Side-chain recognition of UPF0250 protein E2O54_03995 by an antibody Fv

The target, UPF0250 protein E2O54_03995 from a Gammaproteobacteria bacterium: MSDQQSPRIEFPCDYPIKIVGENRADFITKVVEVTRRHAPEVTLAQVRVRNSREGNYASVTITIRATGEAQLKRLHADLQTYAAVRLVL

The starting Fv: VH: QVQLVESGGGVVQPGRSLRLSCAASGFTISFRVMHWVRQAPGKGLEWVAVILPFGSKKSYIESVKGRFTISRDNSKNTLYLQMNSLRVEDTAVYYCALRSRGEGFTISNWGQGTLVTVSS VL: DVVMTQSPLSLAVTLGQPASISCRSTQSLLDNDILYSLNWFQQRPGQSPRRLIYKASTRASGVPDRFSGSESGTDFTLKISRVEAEDVGLYYCMQDQGITLTFGQGTKVEIK

The two are predicted to dock like this:
Amino acid sequence: MSDQQSPRIEFPCDYPIKIVGENRADFITKVVEVTRRHAPEVTLAQVRVRNSREGNYASVTITIRATGEAQLKRLHADLQTYAAVRLVL
Amino acid sequence: QVQLVESGGGVVQPGRSLRLSCAASGFTISFRVMHWVRQAPGKGLEWVAVILPFGSKKSYIESVKGRFTISRDNSKNTLYLQMNSLRVEDTAVYYCALRSRGEGFTISNWGQGTLVTVSS
Amino acid sequence: DVVMTQSPLSLAVTLGQPASISCRSTQSLLDNDILYSLNWFQQRPGQSPRRLIYKASTRASGVPDRFSGSESGTDFTLKISRVEAEDVGLYYCMQDQGITLTFGQGTKVEIK
Repeated sequence: MSDQQSPRIEFPCDYPIKIVGENRADFITKVVEVTRRHAPEVTLAQVRVRNSREGNYASVTITIRATGEAQLKRLHADLQTYAAVRLVL
Repeated sequence: QVQLVESGGGVVQPGRSLRLSCAASGFTISFRVMHWVRQAPGKGLEWVAVILPFGSKKSYIESVKGRFTISRDNSKNTLYLQMNSLRVEDTAVYYCALRSRGEGFTISNWGQGTLVTVSS
Repeated sequence: DVVMTQSPLSLAVTLGQPASISCRSTQSLLDNDILYSLNWFQQRPGQSPRRLIYKASTRASGVPDRFSGSESGTDFTLKISRVEAEDVGLYYCMQDQGITLTFGQGTKVEIK
């Protein structure tokens, strides 16, 4: 199989990262704060939130201007250090 | 278009090792959630392992923990399953599977499968 | 420790007639519905699985509209409004929990 047939993400690009976790009062604020350490351009305009039907969990999608795989890897790792985070995609 | 092609299956004796490969095209595997799922002859589907984006997390069904390792080589765009200390009950067709990127977690693509037979 | 239980495990259907397959989860989806959904897959003889339904009721691209899915609490149903010869095979429900996948036992659909 040829490498020429595999699509690659070209950086910089808009990259939606999804964070699912416990819906604590500070969950959204904390995940945005952590994300801004790696992507300082992020404002609430790039943030989308869904709550679970009973409200105990939230899904936060933050679209960042990704600059490279190293940035994304560090961001994924940093988000997972927050105890309320269950999954980062 | 997305394609997943498994290889590396074969007949081996108990206690031996095998490495399965899943060559991916149409997407970059480092950013995706990918699974291995197996199906013993005449039996149902059983989840085996998952790897999250950038290898941030790996998880396995209990019966293979310590024996199987999921990994990928981003430069070859290939997913692997290293299977050590194989047992007869590991006999199955092994599929690699790609999780969708969109809303509603689902498996959007499956490979054709590769057969592993563990027998003496 | 989630178990998905399918019923029936085998179903013989006359061409053109409806078919219905049930799947029951031991765990409620209400708090975690943003993380995962109930999926249905078809596996024709000798082939790999193919996606039919995700999010319990959303039909995947290219799947005929005779397939539909529904949910009620922990009970999920796949319906085929009029069975065609190409619908022979195995059908699996699956719960994707974000990291792990849990499959039902499968339902074999045959033409009688």

The site spanned the target's strands, a helix bearing Glu69, Leu72, Lys73 and His76, and loops around Ile9 and Arg53. Binder residues are marked HC (heavy chain) or LC (light chain) and numbered sequentially along each chain; unmarked residues are the target's. All structures and outcomes here were predicted by a model, not measured.

The first mutant had valine in place of LC Ile34, which lay against Val20, Arg50, Ser52, Ala58 and Ser59. Per the model, it probably enhanced recognition, and it became the working design. Valine gave up Val20 but added Asn51 and Tyr57, suggesting that a shorter branched side chain sat more comfortably against these strands.

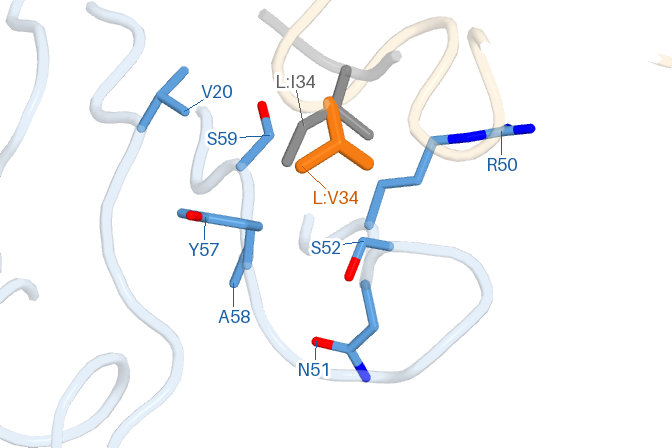
Valine (orange) in place of LC Ile34 (gray), with target residues including Val20, Asn51 and Tyr57 in blue. Each close-up shows one of several predicted models, with close polar atoms joined by dashes; the text follows the consensus of the predictions, so the two can differ.

Leucine was next put in place of LC Gly98, which grazed Leu87. Under this mutation the predicted interface became neither stronger nor weaker, and glycine stayed. Leucine reached Leu87 and Leu89, but HC Arg99 lost Leu89, so gains and losses may have cancelled.

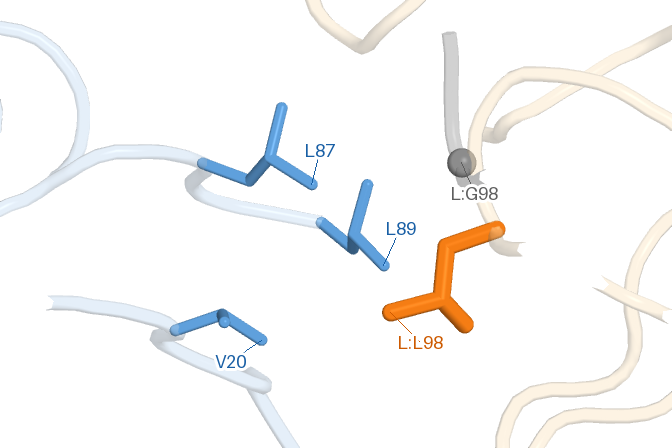
Leucine in place of LC Gly98, with Val20, Leu87 and Leu89.

A double mutant had alanine in place of both HC Gly26, which brushed Pro7, and HC Phe105, which rested on Pro16, Ile17, Lys18, Thr61 and Leu89. Next to the working design it was predicted to bind worse, and it was dropped. Neither alanine held a steady contact. Losing the broad aromatic surface was the likelier cause, though the mutations were not separated.

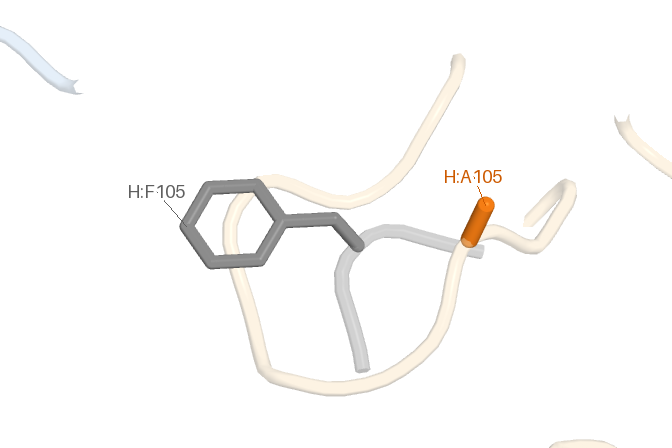
Alanine in place of HC Phe105, with the old binder laid onto the new pose and no target residue near enough to draw.

Isoleucine then went in place of both HC Phe31, which touched Ile9, Phe11, Tyr15, Glu69 and Leu72, and LC Leu30, which touched Arg53. The computed verdict was a probable improvement, and both were carried forward. HC Ile31 kept only Tyr15, while LC Ile30 met Arg53 and Glu54. With so much contact surrendered, the interface offered no clear explanation.

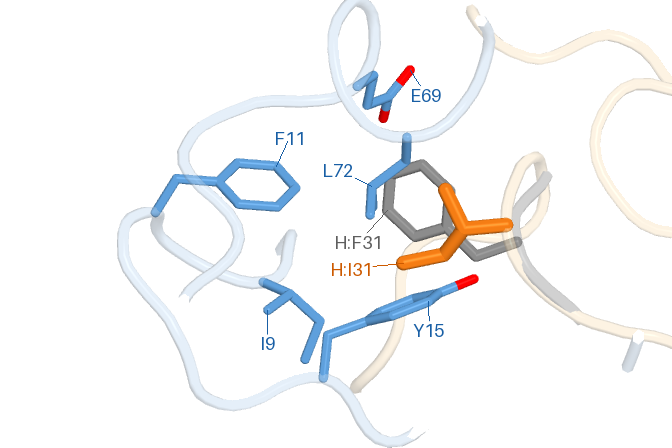
Isoleucine in place of HC Phe31, with Ile9, Phe11, Tyr15, Glu69 and Leu72.

Leucine in place of LC Ile99, a neighbour of Leu87, was predicted in the screen to leave binding unchanged and was not kept. It also lay against Leu87, which apparently accepted either isomer.

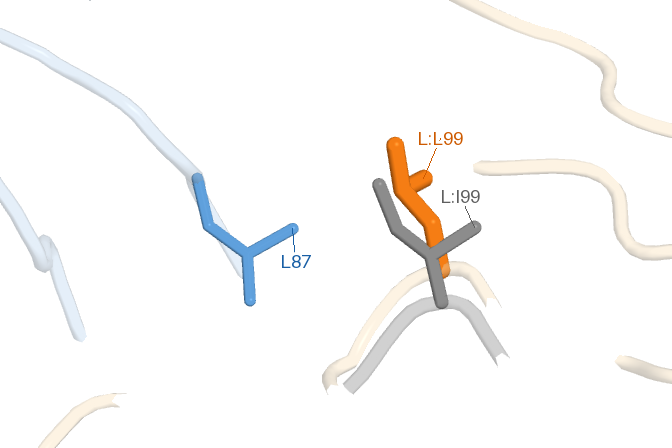
Leucine in place of LC Ile99, beside Leu87.

The next mutant combined phenylalanine in place of HC Leu52, which skimmed Leu87 and Val88; leucine in place of HC Phe54, which covered Leu72, Lys73 and His76; proline in place of LC Leu35, which met Val20 and Tyr57; and asparagine in place of LC Ile99, beside Leu87. Per the model, it probably impaired recognition severely, and it was discarded. The complex could not be placed reliably, leaving no contacts to interpret. Disturbing several hydrophobic patches at once may have been too much.

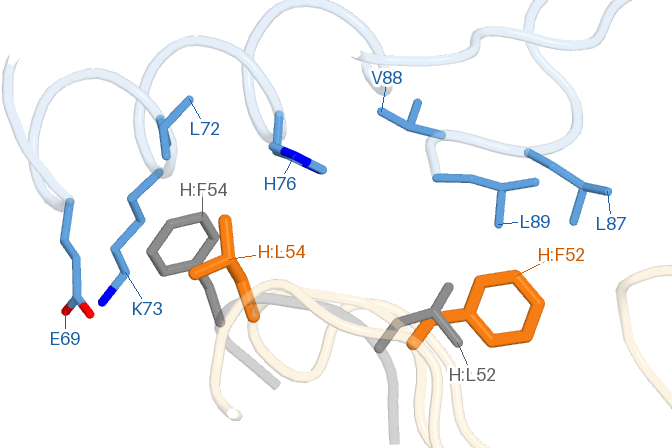
Leucine in place of HC Phe54 and phenylalanine in place of HC Leu52, with Leu72, His76 and Leu87.

Asparagine in place of HC Phe54, on the helix, was paired with aspartate in place of LC Gly98, at the edge of Leu87 and Leu89. The modelled interface became far weaker, and neither was retained. HC Asn54 touched Lys73 and hydrogen-bonded to its backbone but lost Leu72 and His76, while LC Asp98 only grazed Leu87. Uncovering the helix and setting a charge beside a leucine could each have been costly.

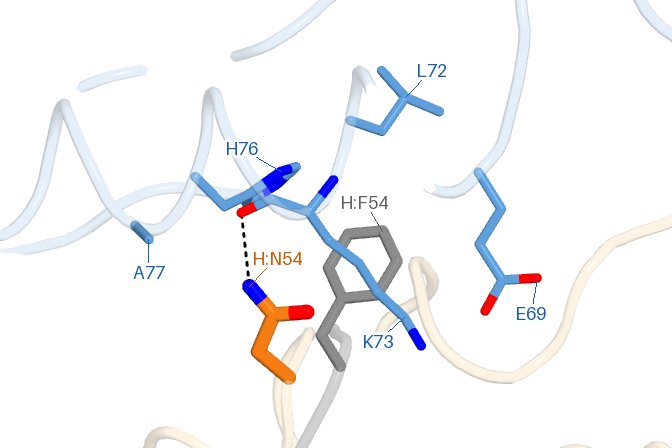
Asparagine in place of HC Phe54, with Leu72, Lys73 and His76.

Two reversions followed: phenylalanine in place of HC Ile31, which touched Tyr15, and isoleucine in place of LC Val34, which touched Arg50, Ser52 and Tyr57 through Ser59. Next to the working design, this mutant was expected to bind worse and was set aside. HC Phe31 met Ile9 and Leu72 instead of Tyr15, and LC Ile34 added Asn51. Extra bulk seemed unhelpful at one or both positions.

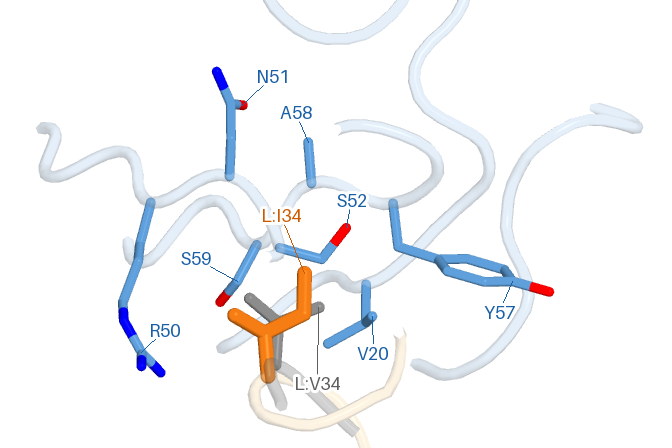
Isoleucine in place of LC Val34, with Arg50, Asn51, Ser52 and Tyr57.

Another mutant carried lysine in place of HC Gly26, near Pro7; threonine in place of HC Ser30, hydrogen-bonded to Glu69; valine in place of LC Leu35, on Val20 and Tyr57; and phenylalanine in place of HC Arg101, hydrogen-bonded to Tyr15 and the backbones of Pro16 and Leu89. The prediction was a probable large impairment, and the working design stood. The pose shifted, with HC Phe101 making only a backbone hydrogen bond to Asp3. HC Thr30 lost the Glu69 bond and LC Val35 lost Val20. A phenyl ring cannot replace arginine's hydrogen-bond donors, which plausibly contributed.

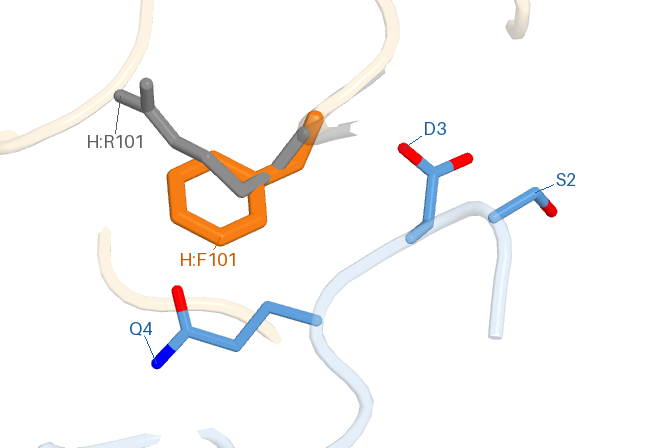
Phenylalanine in place of HC Arg101, with Ser2, Asp3 and Gln4 and the old binder laid onto the new pose.

Next came glutamate in place of HC Phe27, which brushed Pro7; leucine in place of HC Ile31, on Tyr15; lysine in place of HC Arg99, on Leu89; and glutamate in place of LC Asp33, salt-bridged to Arg50 and Arg53. In the screen, the set was predicted to weaken binding greatly and was rejected. HC Leu31 added Ile9 and Glu69, but HC Lys99 left Leu89, LC Glu33 kept only Arg50, and HC Arg101 lost its hydrogen bonds. The polar losses may have outweighed the new packing.

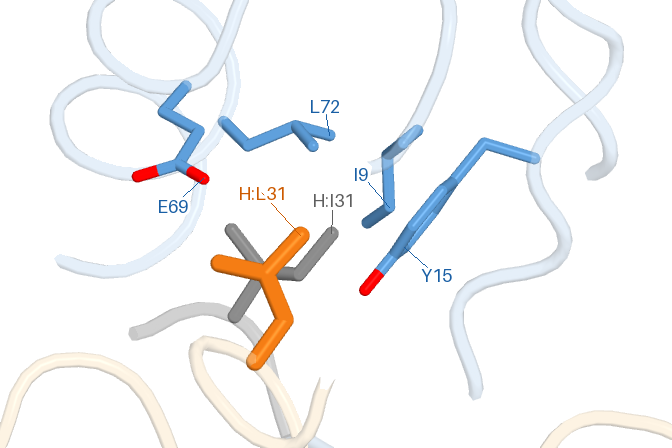
Leucine in place of HC Ile31, with Ile9, Tyr15, Glu69 and Leu72.

A further mutant had glutamate in place of HC Thr28, hydrogen-bonded to the Ile9 backbone; histidine in place of HC Arg32, which had no lasting target partner; and leucine in place of both LC Gly98 and LC Ile99, near Leu87. Per the model, it probably enhanced recognition, and all four mutations entered the working design. HC Glu28 formed a salt bridge with Arg8, despite approaching the like-charged Glu69. The leucines together covered Leu87 and Leu89, while HC His32 made no steady contact. Neither leucine had helped alone, and no single mutation could be credited.

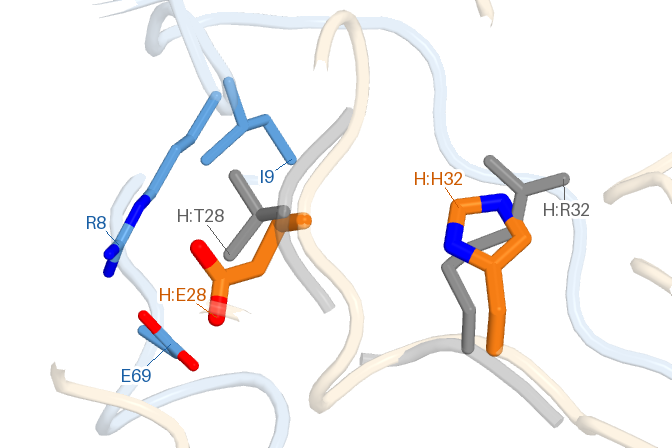
Glutamate in place of HC Thr28 and histidine in place of HC Arg32, with Arg8, Ile9 and Glu69.

Glutamate in place of HC Phe27, which only skimmed Pro7 and Arg8, was then tried alone. The predicted interface became far weaker, and phenylalanine stayed. Glutamate still grazed Pro7, but hydrogen bonds vanished from HC Ser30 to Glu69, HC Ser56 to Gln80 and HC Arg101 to Tyr15. The ring probably supported its own loop from within, which might also explain the earlier mutant containing this mutation.

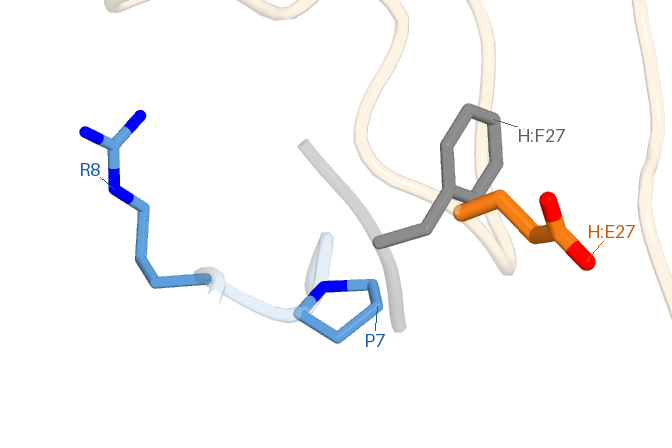
Glutamate in place of HC Phe27, with Pro7 and Arg8.

Glutamine was put in place of LC Ile30, by then only loosely touching Arg53 and Glu54. Next to the working design, the mutant was predicted to bind about equally well and was not adopted. Glutamine merely brushed Arg53, consistent with a tolerant position on the rim.

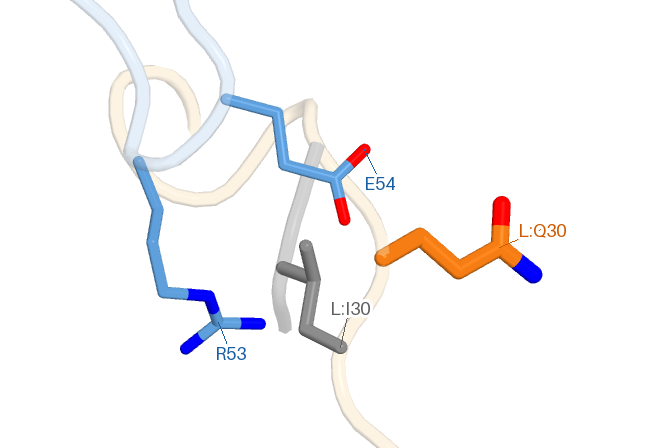
Glutamine in place of LC Ile30, with Arg53 and Glu54.

Aspartate in place of HC Glu28, the partner of Arg8, came with arginine in place of HC Ser30, bonded to Glu69; valine in place of HC Leu52, on Leu89; and methionine in place of LC Leu98, on Leu87 and Leu89. The computed result was a probable impairment, and none was kept. HC Asp28 retained the salt bridge, and HC Arg30 paired with Glu69 but approached the positive Arg8. Both HC Val52 and LC Met98 lost Leu89, the latter reaching Val20 and Tyr57 instead. Repulsion or poorer cover of Leu89 may have been responsible.

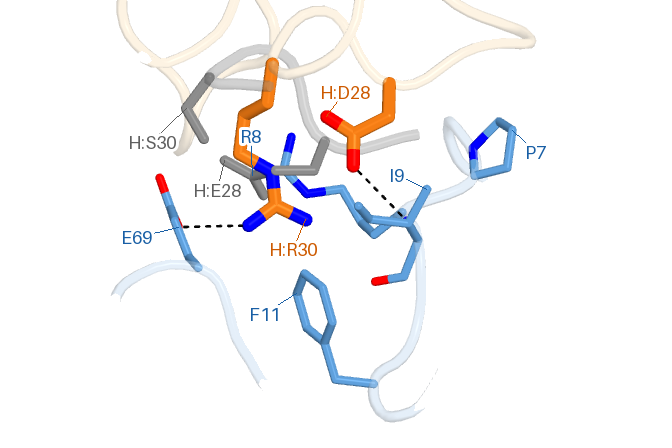
Aspartate in place of HC Glu28 and arginine in place of HC Ser30, with Arg8, Ile9 and Glu69.

Threonine in place of HC Glu28, salt-bridged to Arg8, was combined with proline in place of LC Ile30, at the margin of Arg53 and Glu54. The screen predicted essentially unchanged binding, and the working design stood. HC Thr28 regained its bond to the Ile9 backbone, and LC Pro30 held no steady contact. The salt bridge therefore appeared replaceable.

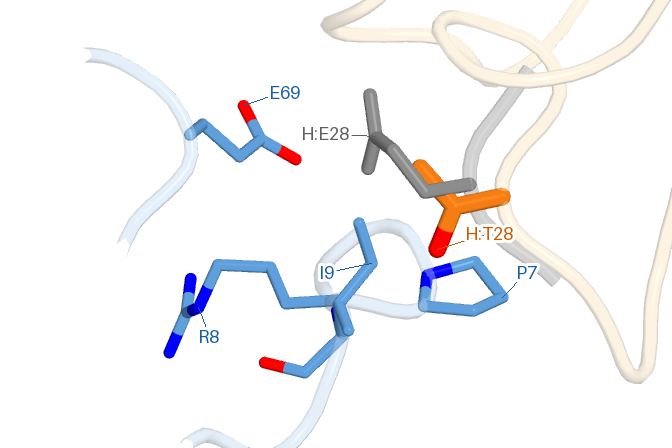
Threonine in place of HC Glu28, with Pro7, Arg8, Ile9 and Glu69.

The best design carried HC Glu28, HC Ile31, HC His32, LC Ile30, LC Val34, LC Leu98 and LC Leu99. Its interface was confidently modelled, and it was predicted to bind far better than the starting Fv.

Its sequence: VH: QVQLVESGGGVVQPGRSLRLSCAASGFEISIHVMHWVRQAPGKGLEWVAVILPFGSKKSYIESVKGRFTISRDNSKNTLYLQMNSLRVEDTAVYYCALRSRGEGFTISNWGQGTLVTVSS VL: DVVMTQSPLSLAVTLGQPASISCRSTQSLIDNDVLYSLNWFQQRPGQSPRRLIYKASTRASGVPDRFSGSESGTDFTLKISRVEAEDVGLYYCMQDQLLTLTFGQGTKVEIK

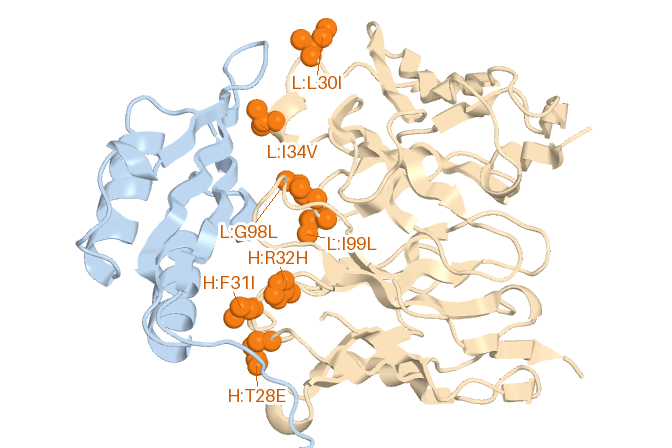
The final complex, with the target pale blue, the binder pale orange and side chains that differ from the start as orange spheres.

Overall, the predictions favored aromatic rings at HC 54, on the helix, and HC 105, over Pro16 to Lys18, with aliphatic cover for Leu87 and Leu89 from HC 52, LC 98 and LC 99. They favored compact branched residues at LC 34 and probably HC 31, and retention of the polar links from HC Arg101 to Tyr15, HC Ser30 to Glu69 and LC Asp33 to Arg53. Most of these preferences were inferred from combined mutations. HC 28 and LC 30 appeared tolerant. The clearest thing to avoid was glutamate in place of HC Phe27, slight though that ring's target contact was; mutants that lost an interface ring at HC 54 or HC 105, or the arginine at HC 101, were also disfavored.